User: Which surface does this 85-residue minibinder cover? Its target is the stress-response A/B barrel domain of DABB1 from Arabidopsis thaliana.

Target sequence: VEHVVLFKLNDDDVDSGKINSMVNGINELVNLDQVLHLYCGSIHRLITTTASDFTHVLHSRYRSKEDLNAYAIHPDHVRVVKESESIREDIMAVDW

Starting binder: MSMSFKDFEFKIMGVKSEKEEVQFMVAFAIEAVKVFKKEGKLSEKFKEKLRKRILKLLSFYFKDGVEEYAEFIVDALARANIRRL

In silico complex, binder last:
């Protein structure tokens, strides 16, 4: 199961530690048992121009929908989500 | 179709690096979100619009097999869970 989260983060906080704390906190979740792969960072321009309003991305991979759900409710994940709530303008998730 | 999305996308397409895999996964998700925001639901119209976008994206990078790649990716994303958080 692929899990992509697209973030539009508040640019009022561009140089603040909050964006960095969110990105670092998310990347540390790679150590959870359910996670096969995880990357979080600034949206990098892909092989061609794919323009969007999103500024940051998470891509992660799980063996099953059940493992994705277990990740979503894990205390460490819930904490990162709560601590970054104030900088989020738009968040879209795609699971397949 | 029983083949995993990763096995099809990267094995058949000849993608060589984990970074490229992430880049394509993100690009597919962005295109799916753009269509979803316009259509509001996963429908035949969603699928058709997404196919055009995925074909255009893949055609820029690959010369062969693009229609087959696009069909597999679109079929997977037409069954996706797409939501605002």
């Amino acid at each position: 199961v692929e899990h992509v989260v697209l973030f539009k983060l508040n640019d009022d906080d561009v140089d603040s530690g909050k964006i960095n704390s969110m990105v670092n906190g998310i990347n540390e979740l790679v150590n959870l048992d359910q996670v096969l792969h995880l990357y979080c960072g600034s949206i990098h321009r892909l092989i061609t121009t794919t323009a969007s309003d999103f500024t940051h991305v998470l891509h992660s991979r799980y063996r099953s929908k059940e493992d994705l759900n277990a990740y979503a409710i894990h205390p460490d994940h819930v904490r990162v989500v709560k601590e970054s709530e104030s900088i989020r303008e738009d968040i879209m998730a795609v699971d397949w | 179709m029983s083949m995993s999305f990763k096995d099809f996308e990267f094995k058949i397409m000849g993608v060589k690096s984990e970074k490229e895999e992430v880049q394509f996964m993100v690009a597919f998700a962005i295109e799916a979100v753009k269509v979803f925001k316009k259509e509001g639901k996963l429908s035949e119209k969603f699928k058709e619009k997404l196919r055009k976008r995925i074909l255009k994206l893949l055609s820029f990078y690959f010369k062969d097999g693009v229609e087959e790649y696009a069909e597999f990716i679109v079929d997977a994303l037409a069954r996706a869970n797409i939501r605002r958080l």

Reply: It covers a face of the target's β-sheet and an adjoining loop. The binder's second helix lies across the sheet, and a short binder strand pairs with the target's strand from Ile91 to Asp95. All structures and binding effects here are computed predictions, not measurements.

User: What does K19Y+Y61V+L85F do to the starting design?

Reply: Predicted affinity is about unchanged, so the start remains the best design so far. Binder Lys19 has no steady target contact, whereas Tyr19 meets target Leu46 and hydrogen-bonds to the Arg45 backbone. Binder Phe85 keeps leucine's backbone bond and packing with target Ile91 but loses Ala93. Position 61 stays out of contact. Binder Lys37 also loses its salt bridge to target Asp90, so gains and losses may cancel.

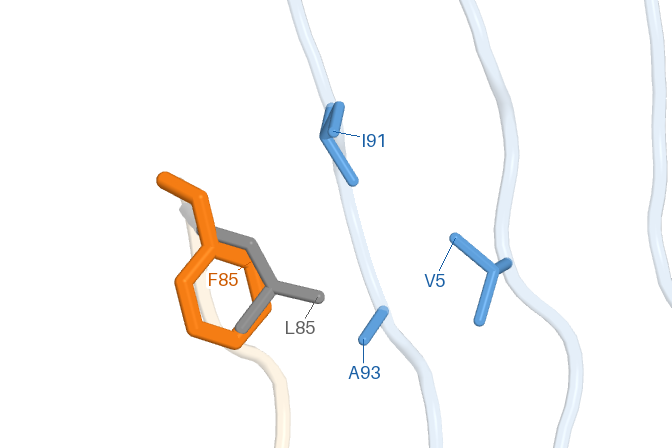
L85F beside target Val5, Ile91 and Ala93, with the old side chain gray, the new one orange and target residues blue. Dashes in these pictures mark polar contacts in a single prediction; the description keeps to bonds found in a majority of the models.

User: What about A27M+A78S?

Reply: Predicted affinity increases slightly, and both substitutions are carried forward. In the binder's second helix, Met27 reaches target loop residue Ile47, which alanine does not. Position 78, in the fourth helix, has no steady target contact either way. The added hydrophobic contact is a plausible cause, though neither substitution is tested alone.

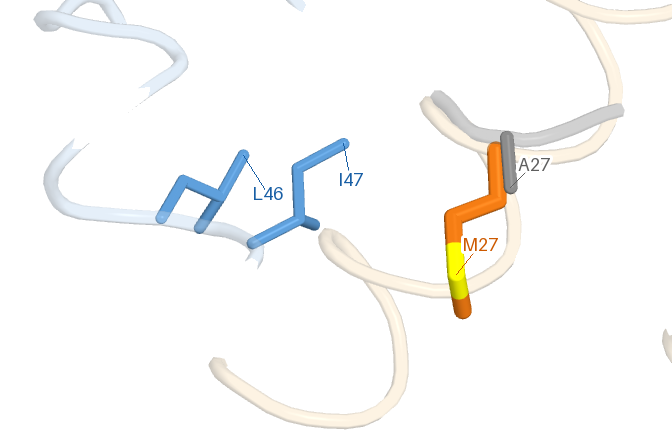
A27M with target Leu46 and Ile47.

User: And adding V22T+K37R+L85V?

Reply: This variant is expected to enhance affinity slightly and becomes the best design so far. Binder Val22 rests against target His37, Tyr39, Leu46 and His59. Threonine is similar in size, but adds hydrogen bonds to both histidines, which seems to suit this partly polar patch. Binder Arg37 keeps lysine's salt bridge to target Asp90, adds one to Asp53, and lies against Phe54 instead of Met92. Binder Val85 holds target Ile91 but gives up Ala93. The individual contributions cannot be separated.

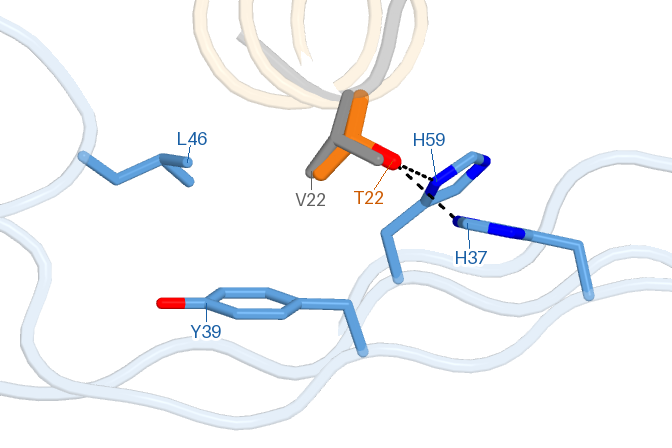
V22T among target His37, Tyr39, Leu46 and His59.

User: How does T22F+I30K+R83I compare?

Reply: It is predicted to be severely damaging and is not kept. Binder Phe22 still touches target His37 and His59 but loses threonine's hydrogen bonds. Binder Lys30 bonds to target Thr49, abandoning isoleucine's nonpolar contacts with Leu6 and Ala51. On the binder's strand, Ile83 retains the backbone bond to target Ala93 but loses arginine's packing there and its salt bridge to Asp95. Any of these losses could contribute.

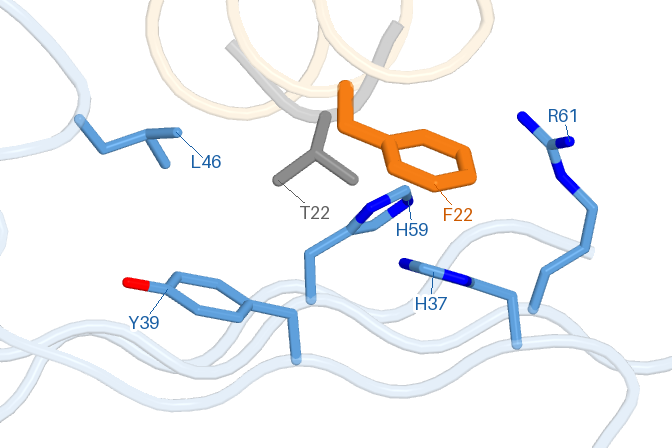
T22F with target His37, Tyr39, Leu46, His59 and Arg61.

User: What happens with R84K alone?

Reply: It is predicted to be tolerated, with no clear gain, so Arg84 stays. Either side chain on the binder's strand forms a salt bridge with target Asp90 and leans against Met92. This suggests that a long, positively charged residue of either kind serves here.

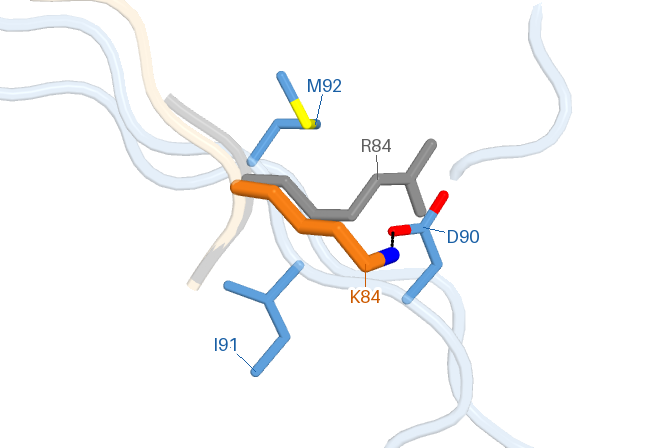
R84K beside target Asp90, Ile91 and Met92.

User: And M25T?

Reply: Predicted affinity increases, making this the best design so far. In the binder's second helix, Met25 touches target Glu2, His59 and Trp96, and threonine keeps the latter two. The binder's first helix meanwhile gains contacts: Phe5 with target Glu2, Lys6 with target Arg61, and a salt bridge from Glu9 to that arginine. The shorter side chain may let this helix settle closer to the sheet.

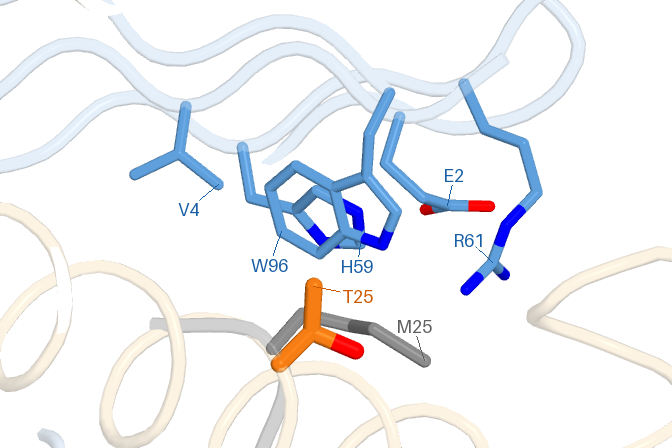
M25T with target Glu2, Val4, His59, Arg61 and Trp96.

User: What does K6D+I82T do on that background?

Reply: The pair is expected to reduce affinity and is set aside. Binder Lys6 lies near target Arg61, a like charge. Aspartate hydrogen-bonds to target Trp96 but sits near Glu2, apparently exchanging one repulsion for another. On the binder's strand, Ile82 rests against target Val94, while the smaller, polar threonine only grazes Met92, Ala93 and Val94. Binder Phe5 also loses its packing and Glu9 its salt bridge, so the cost could arise at either site.

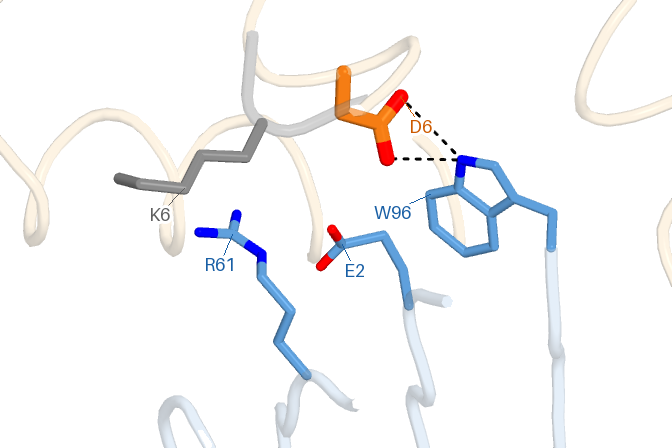
K6D near target Glu2, Arg61 and Trp96.

User: How does T25Q+A29L+R84I fare?

Reply: Predicted affinity decreases sharply, and the variant is dropped. Binder Gln25 retains target Trp96 but loses His59. Binder Ile84 retains target Met92 but cannot form arginine's salt bridge to Asp90. Binder Leu29 meets the same target residues as alanine: Val4, Val94 and Trp96. Since alanine already reaches them, extra bulk may push the helix outward, although the other substitutions could also explain the decline.

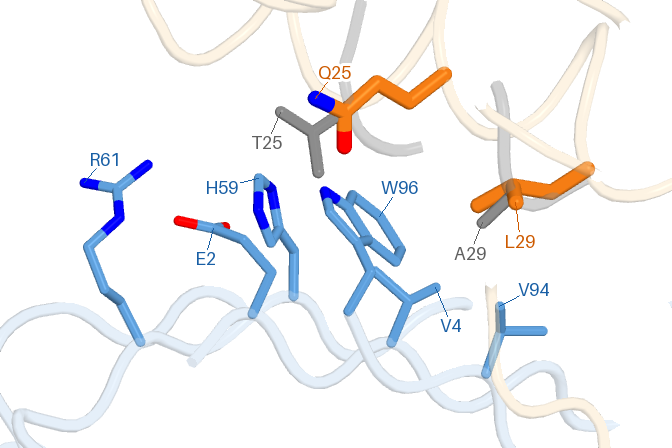
A29L and T25Q with target Glu2, Val4, His59, Arg61, Val94 and Trp96.

User: What about Q23W?

Reply: It is predicted to be damaging, so binder Gln23 stays. Both residues hydrogen-bond to the backbone of target Leu46 and contact Leu46 and Ile47, so the local contacts do not explain the result. Elsewhere, some packing is gained, but binder Glu9, Ala29 and Ile30 lose target Arg61, Val94 and Ala51, respectively. The large ring may shift how the binder sits.

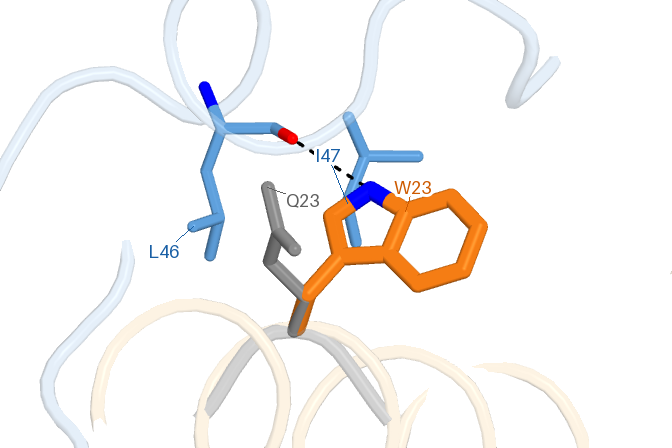
Q23W beside target Leu46 and Ile47.

User: And V26Y+V33I+R83L?

Reply: This combination is expected to reduce affinity greatly and is not retained. Binder Val26 touches target Leu46 and Val57. Tyrosine also reaches Leu6, Ile43, Ile47 and Thr50, hydrogen-bonding to the last. Binder Ile33 trades target Phe54 for Val94, while binder Leu83 keeps its backbone bond but loses the Ala93 packing and Asp95 salt bridge. The first helix loses contacts too. Tyrosine may crowd the interface despite its added contacts, but its effect is not isolated.

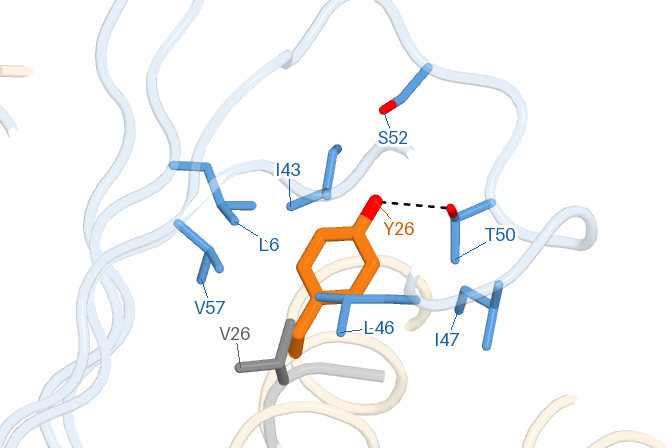
V26Y among target Leu6, Ile43, Leu46, Ile47, Thr50, Ser52 and Val57.

User: What is the effect of Q23V+T25I+K34N?

Reply: A large decrease in affinity is predicted, so the best design so far stands. Binder Val23 still touches target Leu46 but loses glutamine's bond to its backbone and the Ile47 contact. Binder Asn34 bonds to the target's Ala51 backbone, replacing lysine's bonds to Thr50. Binder Ile25 contacts target His59 and Trp96 as threonine does, yet the first helix loses its Glu2 contact and Arg61 salt bridge. Added bulk at 25 and a poorer hold on the loop are both plausible causes.

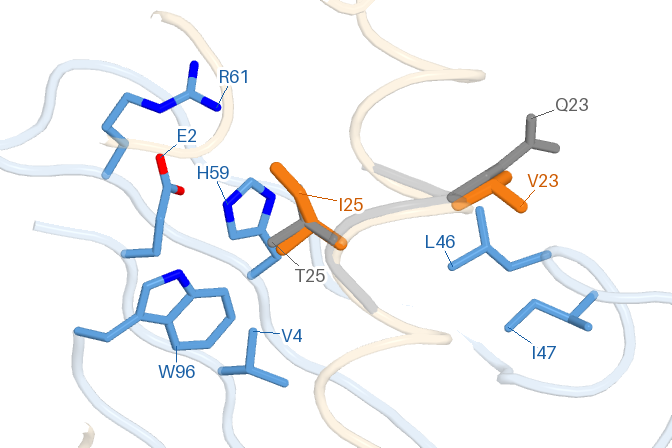
T25I and Q23V with target Glu2, Val4, Leu46, Ile47, His59, Arg61 and Trp96.

User: How about F60K?

Reply: Predicted affinity hardly moves, and Phe60 is retained. This position in the binder's third helix has no steady target contact with either side chain, which probably explains why such a large chemical change matters so little.

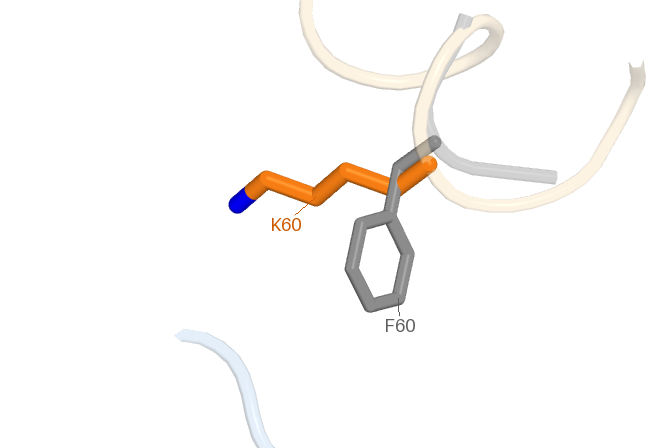
F60K, with no target residue close enough to be drawn.

User: What does E18Q+A29I+V85L do?

Reply: It is predicted to be strongly damaging and is not carried forward. Binder Glu18 only brushes target His37, whereas glutamine contacts Tyr39 and hydrogen-bonds to Arg61. Binder Leu85 regains target Ala93. However, binder Ile29 loses alanine's contact with target Val4, and binder Thr22 loses its His37 bond and Leu46 contact. A branched side chain at 29 may displace the helix. That would fit the Leu29 variant too, though neither isolates this position.

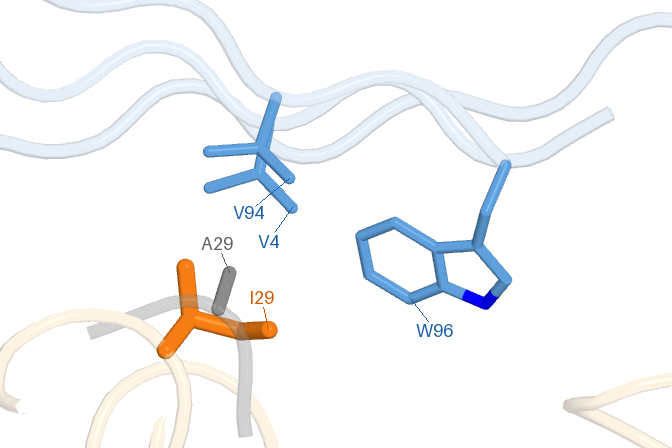
A29I with target Val4, Val94 and Trp96.

User: And S43D?

Reply: It is predicted to be tolerated without clear benefit, so Ser43 stays. Neither serine nor aspartate in this binder loop steadily contacts the target, so the new charge presumably has little to attract or repel there.

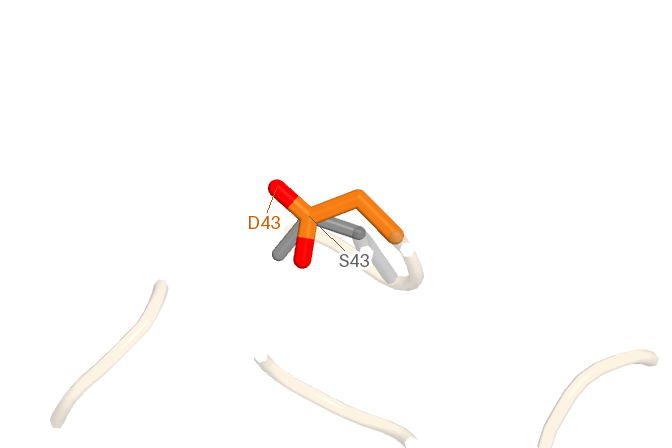
S43D, with no target residue near enough to show.

User: Which design is best overall?

Reply: The one carrying V22T+M25T+A27M+K37R+A78S+L85V, whose predicted affinity is far higher than the start's and whose interface is confidently modelled.

Final binder: MSMSFKDFEFKIMGVKSEKEETQFTVMFAIEAVKVFRKEGKLSEKFKEKLRKRILKLLSFYFKDGVEEYAEFIVDALSRANIRRV

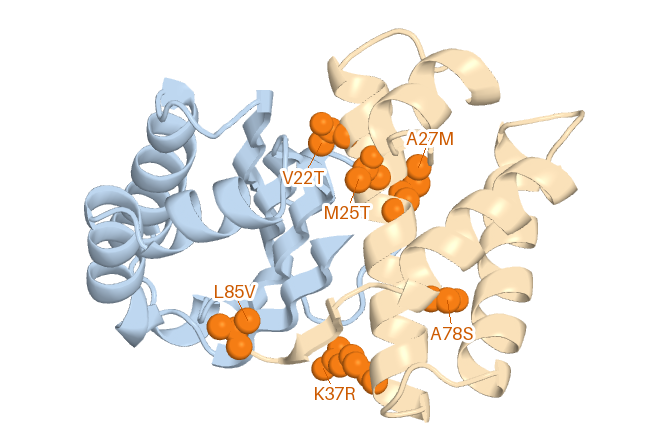
The whole final complex, with the target pale blue, the binder pale orange and side chains that differ from the start as orange spheres.

User: What does this target want from a binder?

Reply: The predictions favor a helix lying close against the sheet, with compact side chains facing it. Binder Thr22 hydrogen-bonds to target His37 and His59, Thr25 meets target His59 and Trp96, and Ala29 fits against target Val4, Val94 and Trp96. Only Thr25 has its benefit shown by a single substitution. Nonpolar binder Val26, Met27, Ile30 and Val33 cover the hydrophobic surface around target Leu6, Leu46, Ile47 and Met92, while binder Gln23 and Lys34 hydrogen-bond to target Leu46 and Thr50.

They also favor backbone pairing through binder positions 81, 83 and 85, with a hydrophobic residue at 82. Positive side chains at 37, 83 and 84 complement target Asp53, Asp90 and Asp95, and binder Glu9 complements target Arg61.

The predictions argue against added bulk at binder positions 22, 25, 26 and 29, tryptophan at 23, polar replacements at 30 and 82, and loss of positive charge at 83 or 84. Except for Trp23, these cautions rest on combined substitutions, so they are less certain for any one position.